# Fitting a minibinder to a bacterial DUF386 protein

A surface that mixes acidic, neutral polar and hydrophobic side chains poses a chemical problem: a binder must cover the oily groups while leaving the polar ones with water or a suitable partner. This site on a bacterial DUF386 domain-containing protein is such a surface, formed largely by loops. The binder is a helical minibinder of 88 residues.

Target sequence: MIYDSINNFTDYFSLHPHFRTAYDFMKKNDPSSMAEGKCEVNNNGIFALISEYNTKVISEAFIECHRKYIDIQILLEGREKIGVCNIQDCREYPYDSEKDLQKLAGEVSLINMIPGRFVIFFPRDGHMPQIQYGDFPEKVKKVVFKVPVEGFAS

Starting binder sequence: SRAEERRAARYASRVMSQDRFADYRERLKGASEERIREVKEAFMPIVREVLARRLGPGGETDDPEEVAAIEEEIAEKFLPELRRLLGD

None of these binders has been made or assayed; all structures and binding effects are computed. Each variant carries replacements in the binder and is compared with the working design, the best one up to that point.

## 1. A9→Y and R10→H

Problem: What happens when neighbours in helix 1 become aromatic, through A9→Y and R10→H?

Solution: The result is a large predicted loss. In the starting design, A9 grazes target V57 and R10 rests against target E60. The variant cannot be placed reliably on the target, so its contacts are unknown. Tyrosine may crowd the interface, or the shorter, mostly neutral histidine may suit the acidic E60 poorly. The start remains the working design.

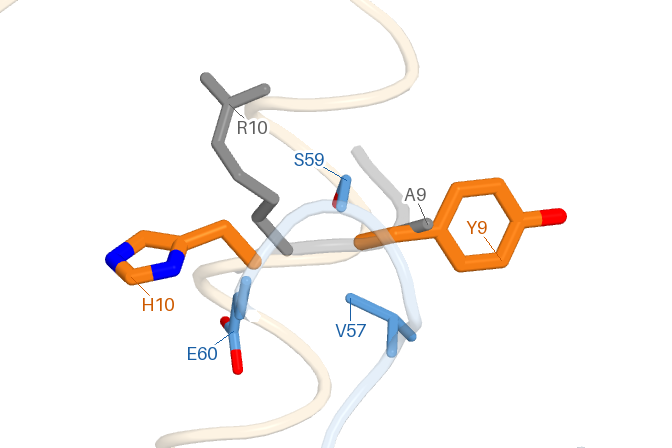
R10→H and A9→Y are shown with old side chains in gray, new ones in orange, and target V57, S59 and E60 in blue. In every panel, a dashed line is a polar contact in that particular model; the description keeps to bonds found in a majority of the models.

## 2. A9→E and S17→L

Problem: How does helix 1 respond to A9→E together with S17→L?

Solution: The pair is predicted to be very damaging and is dropped. Binder S17 sits against target N54 and shares a backbone hydrogen bond with it, while A9 lies at the fringe. No dependable bound structure emerges for the variant. Leucine may be too bulky for the close approach to N54, though the added charge could also matter.

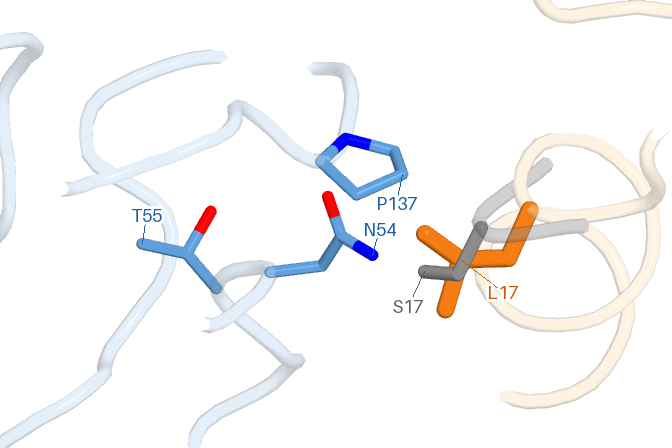
S17→L is shown beside target N54, T55 and P137.

## 3. R6→I, K29→R and F43→L

Problem: What follows from R6→I in helix 1, K29→R in helix 2 and F43→L in helix 3?

Solution: Together they bring a large predicted gain, and all three enter the working design. Binder L43 settles against target F136, which F43 only brushes. Position 6 still skims target S59, and position 29 still meets target E138. Elsewhere, binder R10 gains contact with target V57, and I36 loses contact with target D135. Leucine may fit beside the F136 ring better than a rigid phenylalanine does, but no replacement can be credited alone.

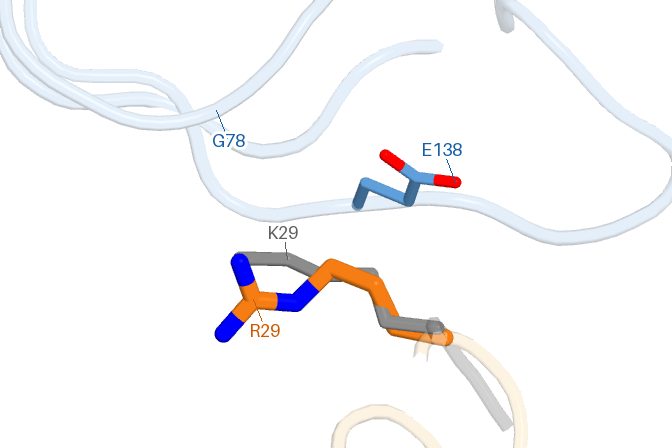
K29→R is shown with target E138 and G78.

## 4. R10→K and R25→P

Problem: What is the effect of exchanging two arginines, with R10→K in helix 1 and R25→P in helix 2?

Solution: A large loss is predicted, so both arginines stay. Binder R10 lies across target V57 and E60, and R25 leans on target P137. The variant's placement is uncertain. Proline lacks the backbone NH that a helix uses and may distort helix 2, while lysine keeps the charge but gives up arginine's broad, flat tip.

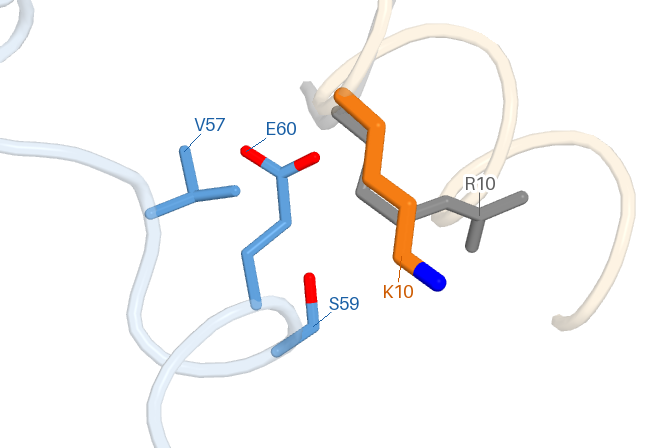
R10→K appears next to target V57, S59 and E60.

## 5. S13→D and S17→H

Problem: How does the design fare with S13→D and S17→H, a turn apart in helix 1?

Solution: It suffers a large predicted loss, and neither replacement is kept. Binder S13 hydrogen-bonds to target Q132, and S17 adjoins target N54. With no trustworthy model of the new complex, the cause is an inference: aspartate may be costly to remove from water, or histidine may need more room than serine.

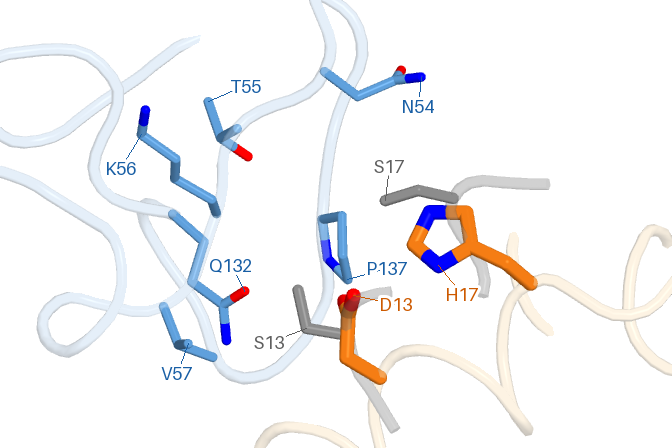
S13→D and S17→H are drawn among target residues including N54, V57 and Q132.

## 6. S17→Y and L43→F

Problem: What does S17→Y in helix 1 do when L43→F restores the starting residue in helix 3?

Solution: This combination is predicted to be highly damaging, and the working design stands. There, S17 meets target N54 and L43 meets target F136; the variant has no convincing binding position. Since the start docks with phenylalanine at 43, the bulky tyrosine is the likelier obstacle to docking, although both may contribute.

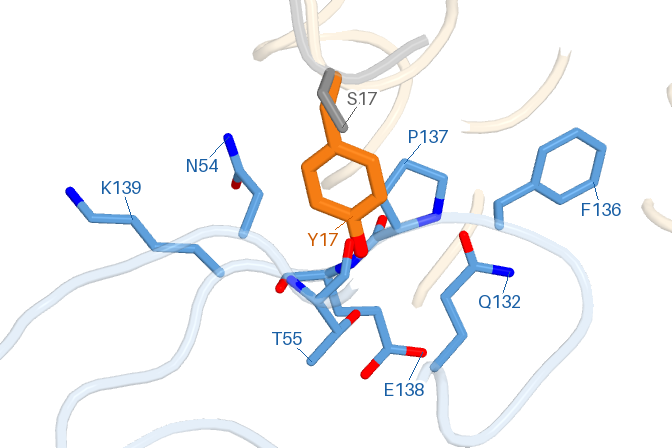
S17→Y, laid onto the working design's pose, is shown near target N54, T55, Q132 and P137.

## 7. R10→E and R25→V

Problem: What comes of reversing a charge with R10→E and shortening a side chain with R25→V?

Solution: The outcome is a large predicted loss, and the variant is set aside. Binder E10 keeps the contacts with target V57 and E60 and adds a hydrogen bond to target S59. V25 only brushes target F136 and P137, whereas R25 rests firmly on P137. Binder S17 loses its backbone hydrogen bond to target N54 and V39 loses its packing with F136, though I36 regains target D135.

Repulsion between E10 and E60, looser packing around position 25, or both could explain this. An added hydrogen bond need not improve an interface.

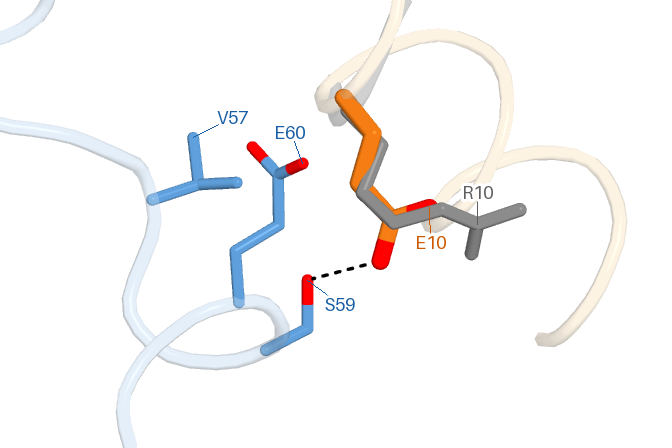
R10→E is shown alongside target V57, S59 and E60.

## 8. R14→N and K40→R

Problem: Where do R14→N in helix 1 and K40→R in helix 3 leave the design?

Solution: They are predicted to be severely damaging and are not carried forward. Binder R14 forms a salt bridge with target E60, while K40 forms one with target D135 and also lies against F136. The new contacts cannot be assigned. Neutral asparagine cannot make a salt bridge, and arginine, though still positive, may fit differently from lysine.

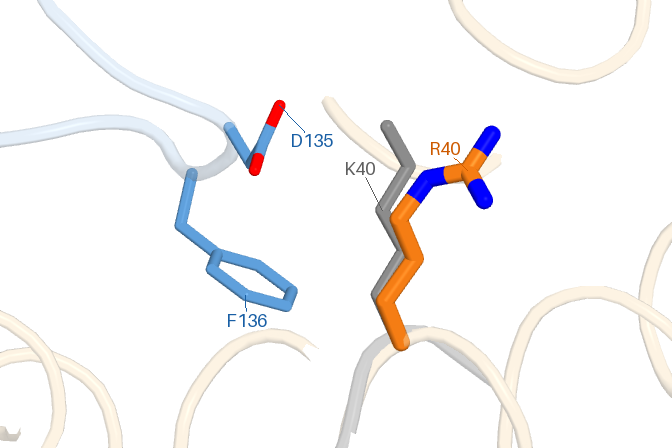
K40→R is overlaid on the working design's pose beside target D135 and F136.

## 9. R10→E and K40→H

Problem: What if R10→E is paired with K40→H in helix 3?

Solution: This gives a large predicted loss, leaving the working design unchanged. Binder R10 and K40 normally place positive charges near target E60 and D135, respectively. The variant finds no reliable fit, plausibly because it reverses one charge and largely removes the other opposite an acidic surface.

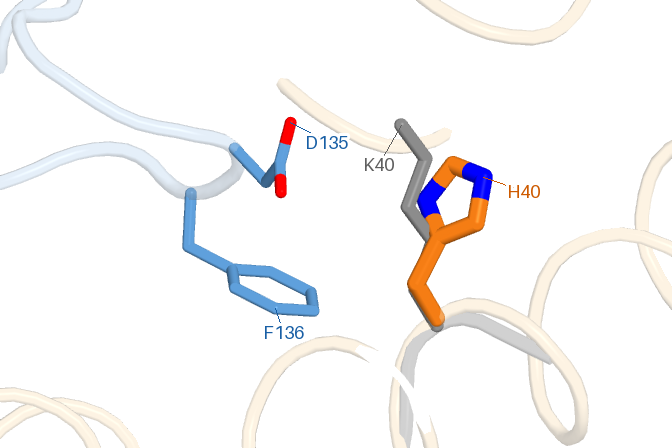
K40→H is superimposed on the working design's pose, with target D135 and F136.

## 10. S17→N and R29→Y

Problem: How do S17→N in helix 1 and R29→Y in helix 2 affect the design?

Solution: The predicted loss is large, and both are discarded. Binder S17 contacts target N54 and R29 contacts target E138, but where their successors sit is unclear. Even asparagine may be too big at 17, and tyrosine removes a positive charge near a glutamate.

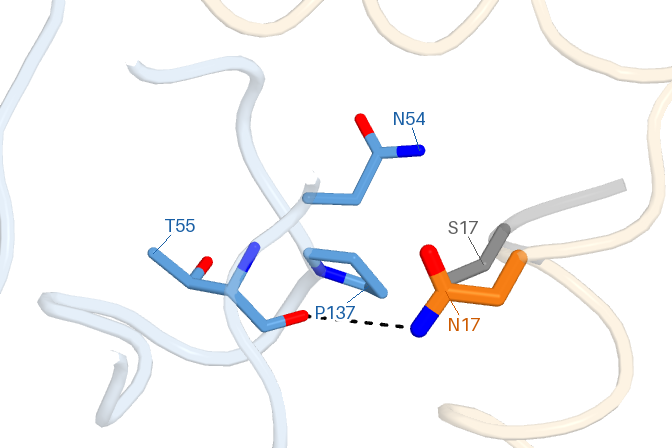
S17→N appears with target N54, T55 and P137.

## 11. A9→E and E71→L

Problem: What results from A9→E in helix 1 combined with E71→L in helix 4?

Solution: The pair is predicted to be advantageous, and this variant becomes the working design. Position 9 only grazes target V57 either way, and position 71 has no lasting target contact. Binder I36 regains contact with target D135, but the contacts do not really explain the gain. Because glutamate is accommodated at 9 here, S17→L looks the likelier cause of the loss in variant 2.

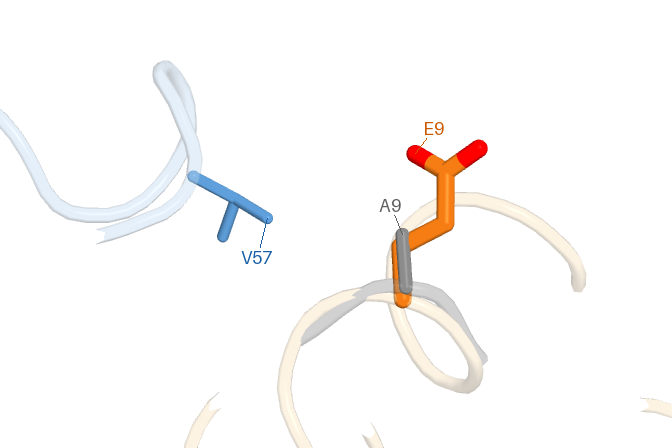
A9→E is drawn beside target V57.

## 12. R10→H and L28→R

Problem: What do R10→H in helix 1 and L28→R in helix 2 do together?

Solution: They produce a large predicted loss and are left behind. In the working design, R10 lies against target E60 and L28 against target F136. The variant's bound arrangement is unresolved. Arginine at 28 may push a charge into hydrophobic packing, and histidine may again be a poor partner for E60.

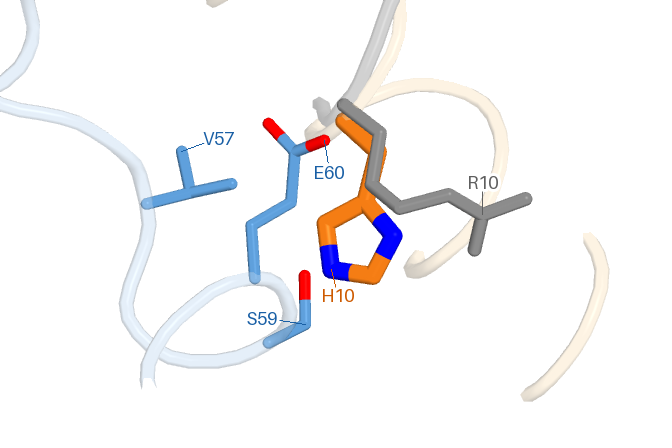
R10→H, placed on the working design's pose, is shown with target V57, S59 and E60.

## 13. S13→M and M16→I

Problem: How does helix 1 take S13→M alongside M16→I?

Solution: These replacements are predicted to be strongly damaging, so neither stays. Binder S13 touches target V57 and hydrogen-bonds to Q132, while M16 spans target F136 and P137. No credible complex is obtained. Methionine at 13 adds bulk and removes a hydroxyl, and branched isoleucine may lack the flexible reach of M16.

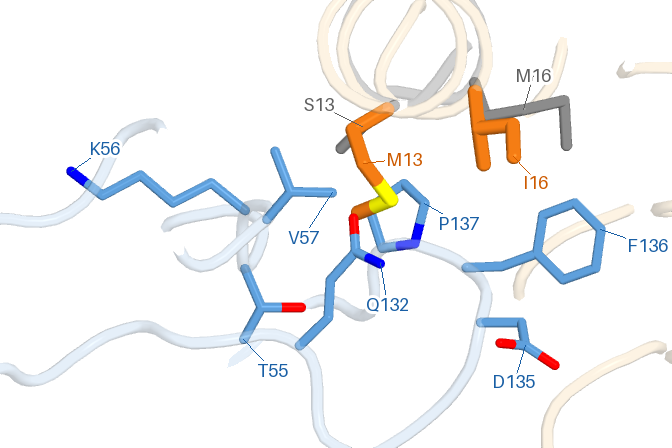
S13→M and M16→I are laid onto the working design's pose near target V57, Q132, F136 and P137.

## 14. S13→H, S17→N and R25→V

Problem: What happens with S13→H and S17→N in helix 1, plus R25→V in helix 2?

Solution: A large predicted loss follows, and the working design is retained. The original residues meet target V57 and Q132, N54, and P137, respectively. The variant cannot be positioned with any certainty. Larger side chains at 13 and 17 may hold helix 1 away from the target, and valine may fall short of P137.

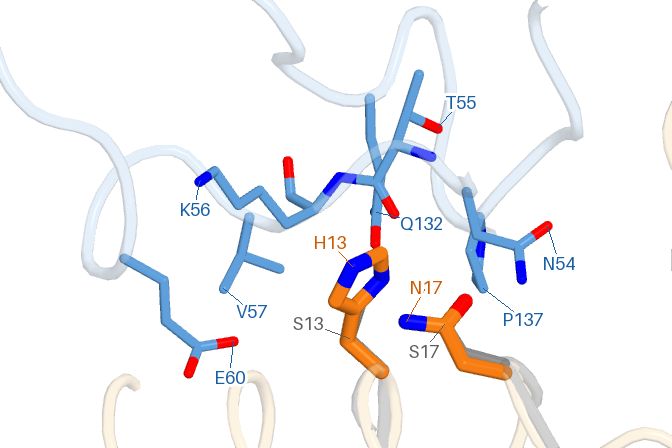
S13→H and S17→N are overlaid on the working design's pose among target residues including N54, V57 and Q132.

## 15. E9→A and A12→L

Problem: What is the effect of E9→A together with A12→L, both in helix 1?

Solution: There is a predicted gain, and both are carried forward. Binder A12 has no persistent target contact, whereas L12 reaches target F136. Position 9 still skims target V57. Binder R25 also gains a hydrogen bond to target N54, while I36 loses contact with target D135. Fuller burial of the F136 ring is a plausible reason, though A12→L is not tested alone.

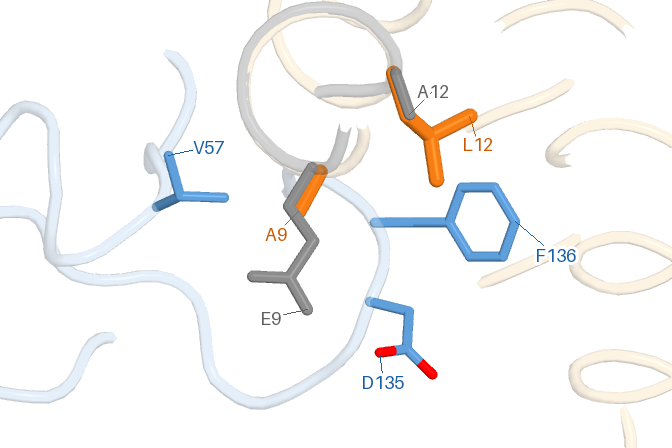
A12→L and E9→A are shown with target V57, D135 and F136.

## 16. R14→Q and R25→K

Problem: How does the design respond to R14→Q in helix 1 and R25→K in helix 2?

Solution: The change is predicted to be very damaging and is not adopted. Binder R14 makes the salt bridge to target E60, and R25 both hydrogen-bonds to target N54 and rests on P137. The variant yields no dependable interface. Glutamine lacks the charge for that bridge, and lysine may not manage both roles of R25.

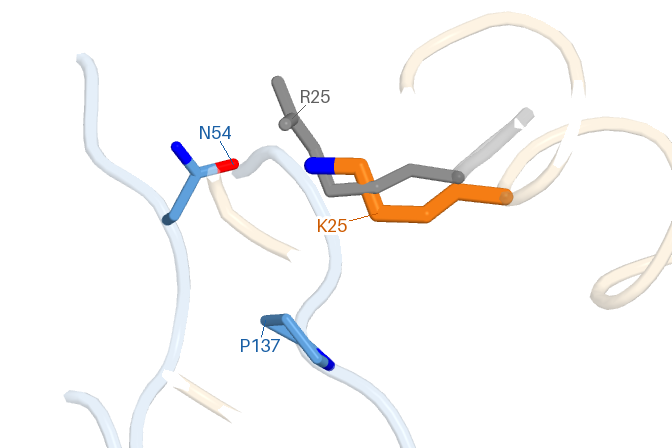
R25→K is drawn next to target N54 and P137.

## What this target wants from a binder

Variant 15 is the best design overall, with a large predicted gain over the start and a confidently modelled interface. It carries R6→I, A12→L, K29→R, F43→L and E71→L.

Final binder sequence: SRAEEIRAARYLSRVMSQDRFADYRERLRGASEERIREVKEALMPIVREVLARRLGPGGETDDPEEVAAILEEIAEKFLPELRRLLGD

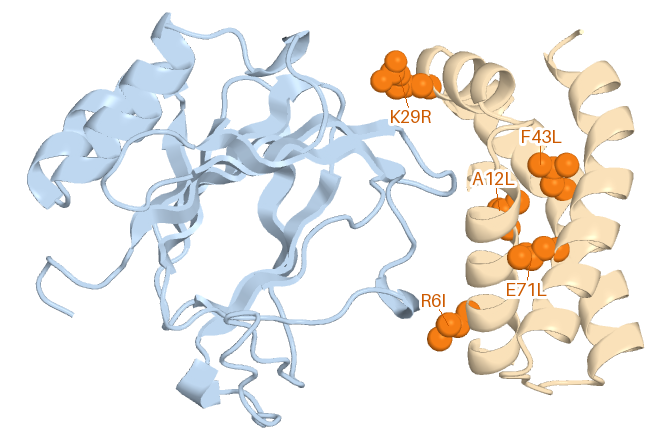
The whole final complex shows the target in pale blue and the binder in pale orange, with side chains that differ from the start as orange spheres.

The predictions favor a hydrophobic cradle around target F136, built from binder L12, M16, L28, I36, V39 and L43. Around it, they favor long, positive side chains facing the target's acids: R10 and R14 at E60, K40 at D135, and R29 at E138. Small serines at binder positions 13 and 17 suit the approach to target Q132 and N54, while binder R25 links N54 and P137. Positions 6, 9 and 71 make little or no contact and appear more permissive.

The predictions argue against enlarging either serine, neutralizing or reversing the positive charges, shortening R25, putting proline in helix 2, or adding charge within the cradle. Even exchanges between lysine and arginine at 10, 25 and 40 accompany large predicted losses. Every variant combines replacements, so these preferences are inferred from patterns, with the most repeated support for keeping R10, S17 and R25.